# Designing a small binder for an SRPBCC family protein

The starting design is a 72-residue minibinder of four helices, modelled lying against a helix and a neighbouring strand region of an SRPBCC family protein. Nothing here was tested in a lab: the structures and all effects on binding are a model's predictions.

Target sequence: MARAQHSETIHAPIAAVYQQWLDVEAFPRFVLAVREVSVTAELYSHWTLSLAGIEREFDIEIVEQAPERRVSWRSITGEPAHTAGADFTEDADDRTTVTVTLEWTPDGPAERSAALLKADTHALRTALRGFKRYVEQHGGPSGHSHVVVQPLDADPSAN

Starting binder sequence: MKFTKEELKEIREKSKEMLEKLADYIDYLYEEVPEFAENEEAEAYYDRLVIMYLAIIYQPEKYAEYYFYLIN

The predicted pose of the binder on its target:
Amino acid sequence: MARAQHSETIHAPIAAVYQQWLDVEAFPRFVLAVREVSVTAELYSHWTLSLAGIEREFDIEIVEQAPERRVSWRSITGEPAHTAGADFTEDADDRTTVTVTLEWTPDGPAERSAALLKADTHALRTALRGFKRYVEQHGGPSGHSHVVVQPLDADPSAN
Amino acid sequence: MKFTKEELKEIREKSKEMLEKLADYIDYLYEEVPEFAENEEAEAYYDRLVIMYLAIIYQPEKYAEYYFYLIN
Repeated sequence: MARAQHSETIHAPIAAVYQQWLDVEAFPRFVLAVREVSVTAELYSHWTLSLAGIEREFDIEIVEQAPERRVSWRSITGEPAHTAGADFTEDADDRTTVTVTLEWTPDGPAERSAALLKADTHALRTALRGFKRYVEQHGGPSGHSHVVVQPLDADPSAN
Repeated sequence: MKFTKEELKEIREKSKEMLEKLADYIDYLYEEVPEFAENEEAEAYYDRLVIMYLAIIYQPEKYAEYYFYLIN
């Protein structure tokens, strides 16, 4: 069994961080290698990666959601087969730590070398750092989603 | 495709070695070069190198020529 893990501390409220993570179709905005994510059914999504002329596709099923605590998922198609989880810890009102753990089991030759383990850890780091930057710019404490963005006016009833 | 099965196997194994060294160097940059983490272009450059080595490792028949580009 092989395992890679990485954590990032994000200067944003846990609710905003968790909600942004569930918006999986937004991942292309902050993870360079992700070209497109399409939600194909409840809890199912299709992912297309494209970088340096290399393309890959796989399907993901979300298998656990604990609001503001954890999301876990597994690959349905694609190689290598894996399971993974993201854990969310509130460090302060405006600070959240996200830890992603990726696991896979050998069901082929023993191809998990130190190099591939380190590459998986690098991929987690890259994705989490992109996510961190995006949330800190767009998903901050106010949750500046377009749902709450309307022309502000001087009318106090707009509270 | 100009590579024999034996050459592809060797290129694949050397790519694993280079990927491990590359990953270690990236760790060094995050740990010891403060401005690296603030430089998205540099991060993207090294991410592309990692992905090219992975392509060789997973599909050497298609991407083995990348190895010679990567090592100059």

The binder's first and third helices make most of the contacts. Their acidic side chains meet the target helix at Lys118, Arg125, Arg129 and Arg133, while nonpolar ones rest on target Ala115, Leu116 and Ala119. The third and fourth helices also reach target Leu51, Ala52 and Ile54.

Each mutant is made from the best design so far and compared with it. Changes are always in the binder, and the target's residues are identified as such.

## The edges of the interface

What happens when Tyr63 changes to Phe?

The mutant scores far below the starting design. Tyr63, in the fourth helix, rests against target Ile54, and with Phe the complex has no reliable pose. Only a hydroxyl is removed, so that group may matter, though the contacts do not show why.

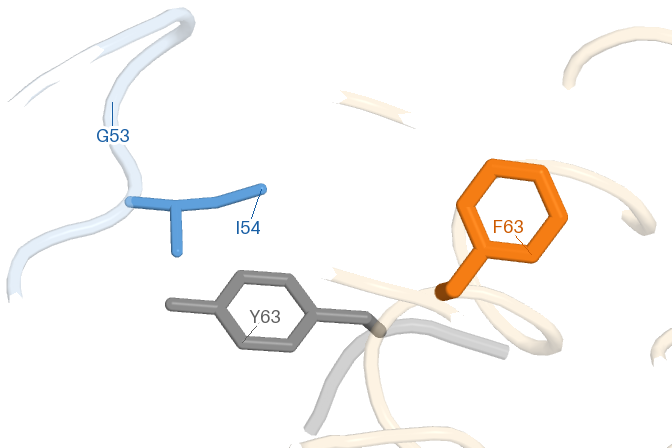
Tyr63 to Phe, laid onto the earlier pose near target Gly53 and Ile54, with the old side chain gray, the new one orange and target residues blue. Each close-up shows one of several predicted models, with close polar atoms joined by dashes; the discussion ignores those that don't recur across predictions.

How does Glu40 to Gly fare?

It is predicted to destabilize the complex greatly. Glu40, in the third helix, lies against target Arg133 and forms a salt bridge with it. Glycine can do neither and tends to loosen helices, which may explain why the mutant's placement is uncertain.

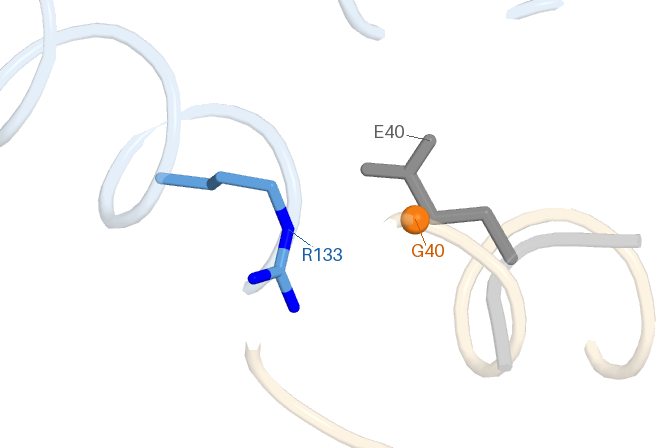
Glu40 to Gly, with target Arg133.

## Along the first and third helices

What follows from combining Tyr30 to Asp, Arg48 to Tyr and Ile51 to Tyr?

The combination underperforms in silico. Originally, Tyr30 lies on target Arg125 and Arg129, binder Arg48 on target Leu51, and binder Ile51 on target Leu51 and Ile54. The mutant has no dependable pose, so neither the lost ring nor the added ones can be singled out.

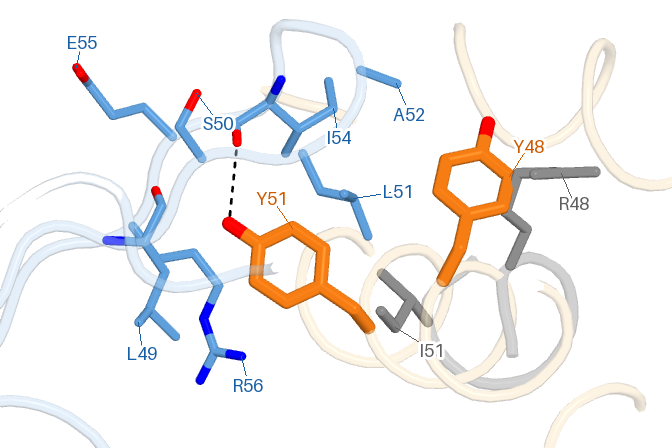
Ile51 to Tyr and Arg48 to Tyr, near target Leu51, Ala52 and Ile54.

What is the effect of Glu20 to Asp?

This change is expected to hurt. Glu20, in the first helix, touches target Ala115 and Lys118 and pairs with the lysine's charge. Asp is equally negative but one carbon shorter, so reach may matter, although the mutant's pose is too uncertain to confirm it.

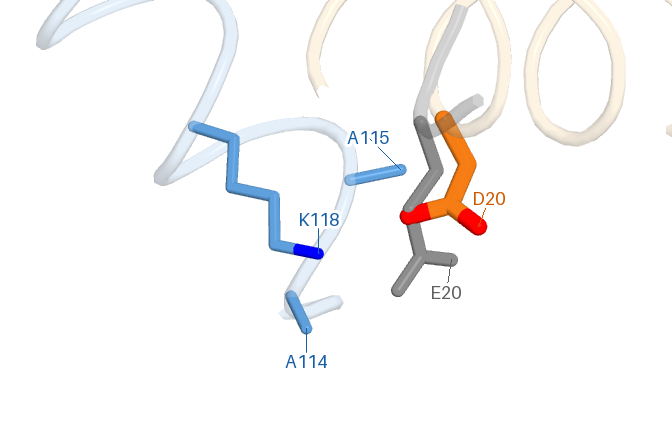
Glu20 to Asp, beside target Ala114, Ala115 and Lys118.

How do Asp24 to Met, Ala37 to Tyr and Ile57 to Leu do together?

They score below the starting design. Asp24 makes a salt bridge with target Lys118, Ala37 in the second helix hydrogen-bonds through its backbone to target Arg129, and Ile57 meets target Leu116. Met cannot form that bridge, but with several changes and no trustworthy pose, the cause stays open.

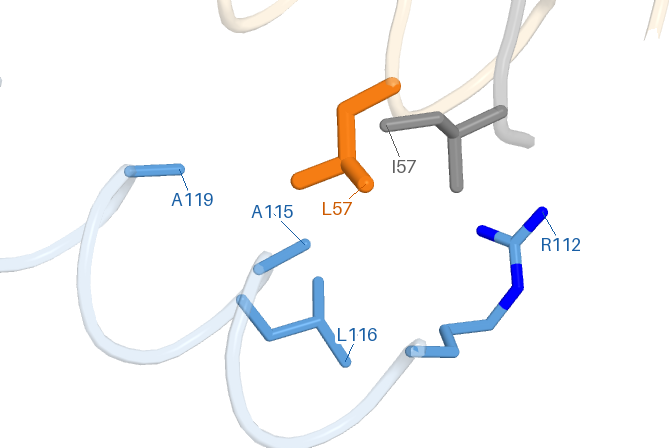
Ile57 to Leu, near target Ala115, Leu116 and Ala119.

What comes of Tyr30 to Asp with Glu43 to Gln and Asp47 to Asn?

The set is predicted to impair binding severely. Glu43 pairs with target Arg129 and Arg133, while Asp47 hydrogen-bonds to target His122 and touches target Thr126. The amides remove negative charge facing a positive surface, a plausible cost. However, the Tyr30 ring is gone too, and the model cannot place the mutant with confidence.

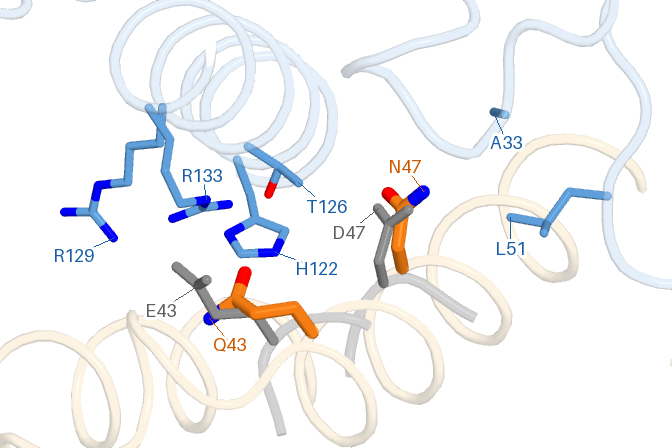
Asp47 to Asn and Glu43 to Gln, with target His122, Thr126, Arg129 and Arg133.

Where do Asp27 to Gly, Arg48 to Glu and Leu54 to Gly leave the design?

The mutant lands far below the best design so far, with no settled pose. The glycines remove the side chains that bridge to target Arg125 and rest on target Ala119, and could weaken both helices. Glu48 also reverses a charge beside target Leu51, and these effects cannot be separated.

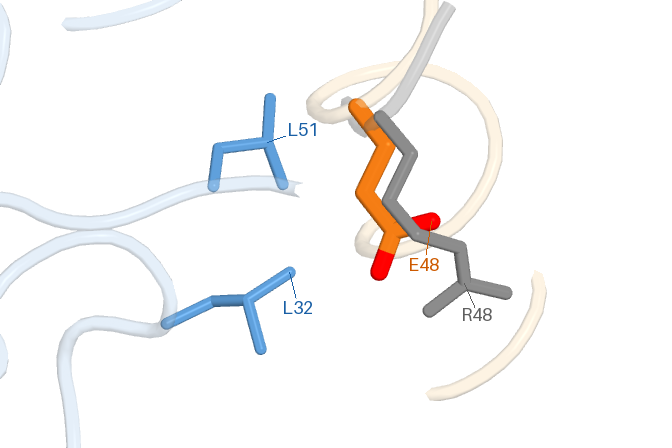
Arg48 to Glu, near target Leu32 and Leu51.

## The face of the first helix

What does Tyr30 to Gln do alone?

It is predicted to impair binding. The tyrosine lies against target Arg125 and Arg129, and aromatic rings suit the flat, charged ends of arginines. Gln probably offers a poorer surface, though no firm pose shows where it would sit.

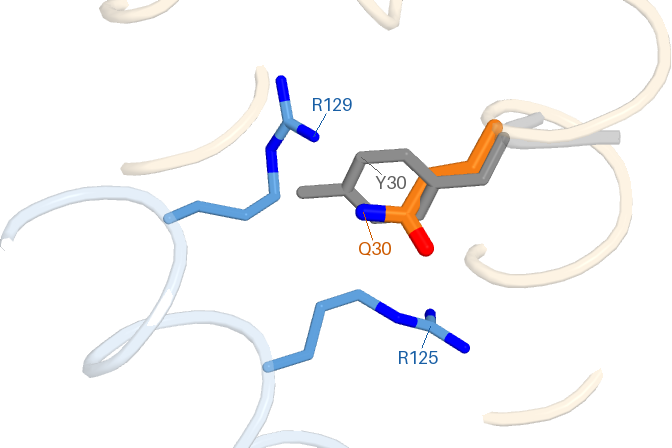
Tyr30 to Gln, laid onto the earlier pose with target Arg125 and Arg129.

How does the complex respond to Leu19 to Thr?

The mutant underperforms in silico, and its position on the target is unclear. Leu19 covers target Ala115 and Ala119. Thr is shorter, more polar and less at home in a helix, so it probably suits this nonpolar patch less well.

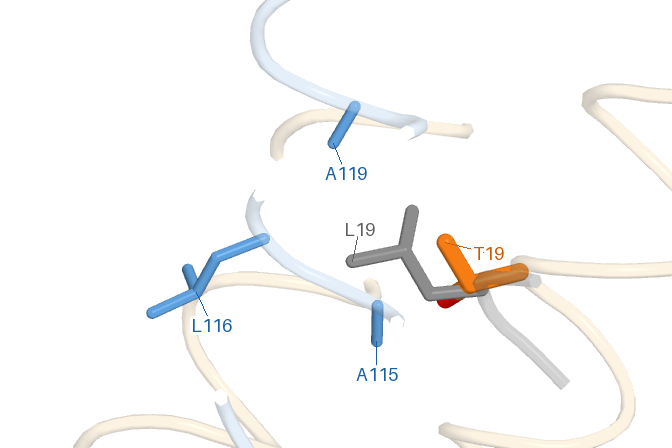
Leu19 to Thr, with target Ala115, Leu116 and Ala119.

What is the result of Lys16 to Phe, Ile26 to Arg and Tyr30 to Gln?

Together they are expected to hurt. Lys16 forms a salt bridge with target Glu111, and Ile26 rests on target His122. No reliable pose emerges, and because Gln30 already does poorly alone, the other changes are hard to judge.

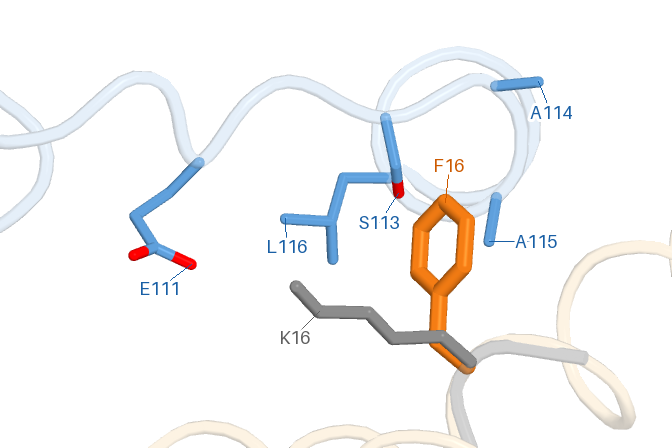
Lys16 to Phe, laid onto the earlier pose near target Glu111, Ala114 and Ala115.

How do Arg12 to Lys, Glu20 to Lys and Asp24 to Asn fare?

They are predicted to destabilize the complex sharply, so the starting design remains the best design so far. Arg12 pairs with target Glu111, and Lys keeps its charge. Glu20 and Asp24 both pair with target Lys118, but one becomes positive and the other neutral. Lost attraction and new repulsion are plausible causes, though the pose is too doubtful to check.

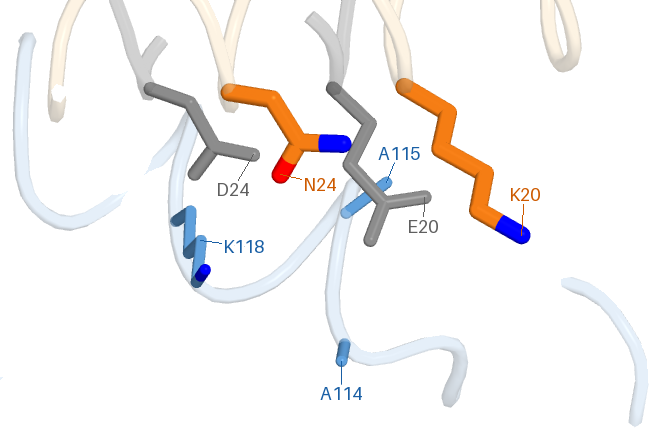
Glu20 to Lys and Asp24 to Asn, near target Ala114, Ala115 and Lys118.

## Around target Ala119 and His122

What happens when Ala23 changes to Phe?

The mutant scores far above the starting design and becomes the best design so far. Ala23 touches only target Lys118, whereas Phe also reaches target Ala119 and His122. The larger nonpolar side chain seems to fill space that alanine leaves open.

The binder shifts as well. Glu43 gains packing against target Arg129, Ile51 against target Ala52, and Tyr58 against target Ile54. Meanwhile Leu19 leaves target Ala119, Arg48 leaves target Leu51, and Ala55 leaves target Ile54.

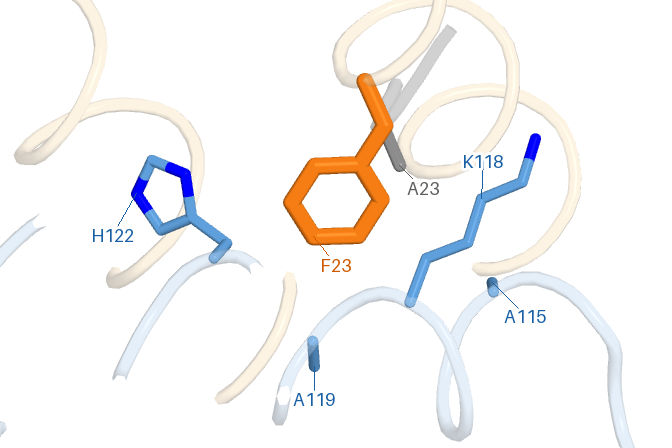
Ala23 to Phe, with target Ala115, Lys118, Ala119 and His122.

With Phe23 in place, what follows from Glu40 to Met, Asp47 to Lys and Ile57 to Leu?

The mutant underperforms badly in silico and is set aside. Met40 only grazes target Arg133, losing the salt bridge. Lys47 gives up the hydrogen bond to target His122, touches target Thr126 and brings positive charge near target Arg133. Leu57 does not keep hold of target Leu116.

In the shifted pose, Asp27 gains a hydrogen bond to target His122, but Leu19, Glu43 and Val50 lose packing contacts. A poorer charge match is a likely contributor, though no change is isolated.

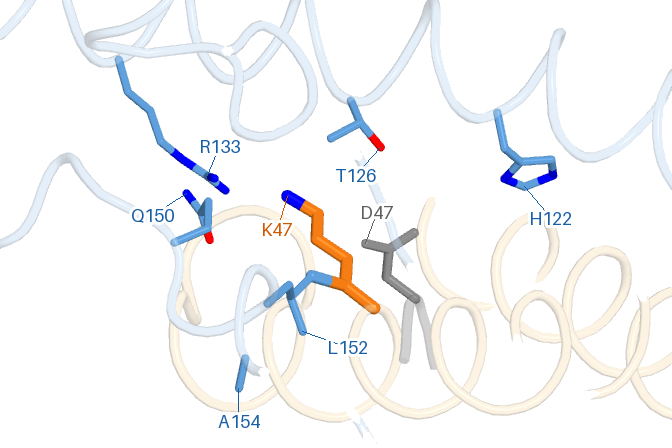
Asp47 to Lys, near target His122, Thr126 and Arg133.

What comes of Phe23 to Leu, Ala42 to Lys and Tyr58 to Phe?

This set is predicted to improve binding, and all its changes carry forward into the best design so far. Leu23 meets the same target residues as Phe did: Lys118, Ala119 and His122. Phe58, like the tyrosine, rests on target Ile54 and Leu116, while position 42 has no lasting target contact before or after.

The contacts therefore do not explain the gain, and no one change earns the credit. They do suggest that position 23 can work without an aromatic ring.

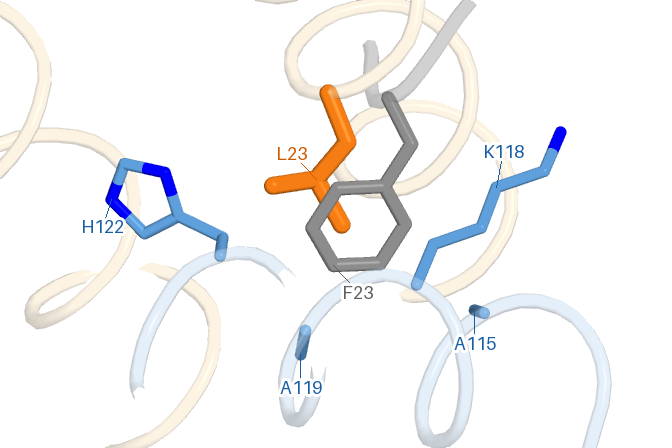
Phe23 to Leu, with target Ala115, Lys118, Ala119 and His122.

What is the effect of Leu19 to Tyr?

It is expected to hurt a great deal. Leu19 packs against target Ala115, whereas Tyr hydrogen-bonds to the backbone of target Ala115 and Ala119. The binder moves and Leu54 gains contact with target Ala119, but Leu23 loses it, and Glu20 loses its packing and salt bridge with target Lys118. Since the smaller Thr also does poorly here, the site seems to favor leucine's size and nonpolar character.

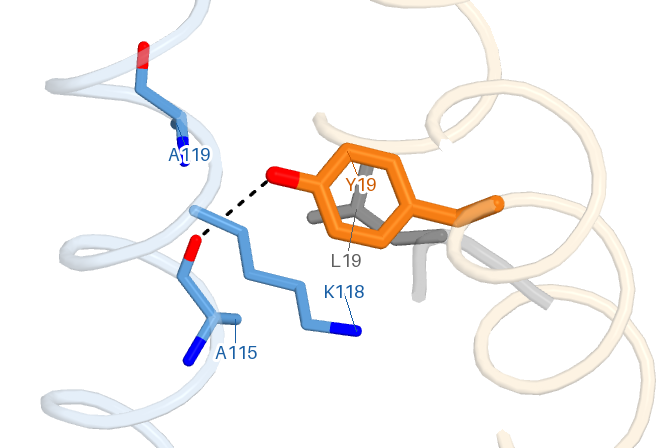
Leu19 to Tyr, with target Ala115, Lys118 and Ala119.

## Facing the target's arginines

How do Asp24 to Glu, Asp27 to Ala and Ala37 to Glu do together?

They score below the best design so far. Glu24 keeps the salt bridge to target Lys118, and Glu37 adds one to target Arg129 while retaining the backbone hydrogen bond. Ala27, however, loses the bridge to target Arg125 and hardly reaches it. That loss may outweigh the new pairing, although it is not tested alone.

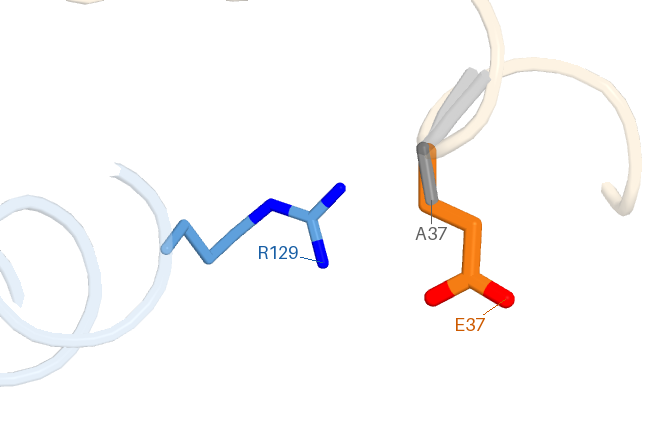
Ala37 to Glu, with target Arg129.

What is the result of Tyr30 to Trp, Glu43 to Ser and Gln59 to Lys?

The mutant is predicted to impair binding greatly. Trp30 still lies on target Arg125 and Arg129, but Ser43 loses the salt bridges to target Arg129 and Arg133. In a binder loop, Lys59 gives up the glutamine's hydrogen bond to the backbone of target Gly53. The lost polar contacts are plausible causes, though a cost from the larger ring cannot be excluded.

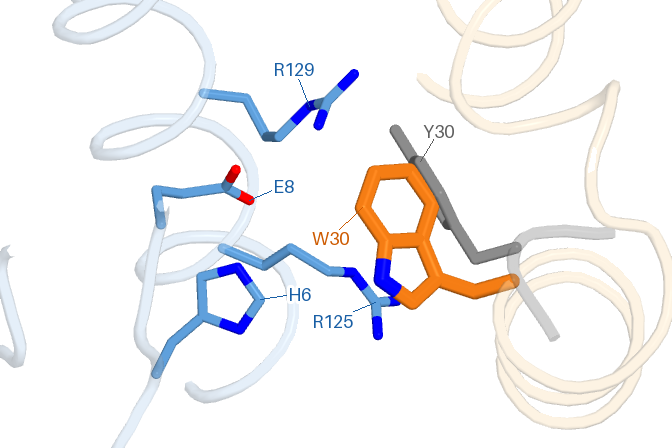
Tyr30 to Trp, near target His6, Glu8, Arg125 and Arg129.

## What this target wants

The best design overall carries Ala23 to Leu, Ala42 to Lys and Tyr58 to Phe. It scores far above the start, and its interface is predicted with confidence.

Final binder sequence: MKFTKEELKEIREKSKEMLEKLLDYIDYLYEEVPEFAENEEKEAYYDRLVIMYLAIIFQPEKYAEYYFYLIN

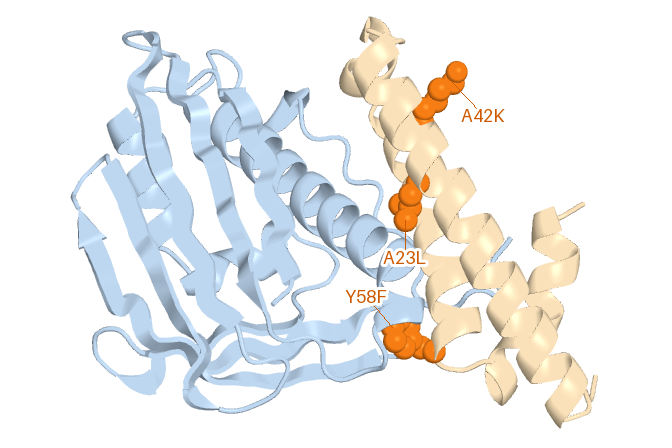
The whole final complex, with the target pale blue, the binder pale orange and side chains that differ from the start as orange spheres.

The predictions favor a sizeable nonpolar side chain, such as Leu or Phe, at binder position 23, spanning target Lys118, Ala119 and His122. They favor Leu at 19, against target Ala115, and Tyr over Gln at 30, against target Arg125 and Arg129. Nonpolar Ile26 and Val50 also cover target His122, while Ile51, Ala55 and Phe58 meet the patch formed by target Leu51, Ala52, Ile54 and Leu116.

Around this packing, the predictions favor acids facing the target's positive helix: Glu20 and Asp24 for target Lys118, Asp27 for target Arg125, Glu43 for target Arg129 and Arg133, and Glu40 for target Arg133. Asp47 hydrogen-bonds to target His122, and Gln59 to target Gly53. The evidence is most direct for Glu20 and Glu40, each changed alone.

The predictions argue against neutralizing or reversing those acids, shortening Glu20, putting glycine in the contacting helices, or placing Thr or Tyr at 19. Tyr63 also appears worth keeping, though it is not among the final contacts and its role is unexplained.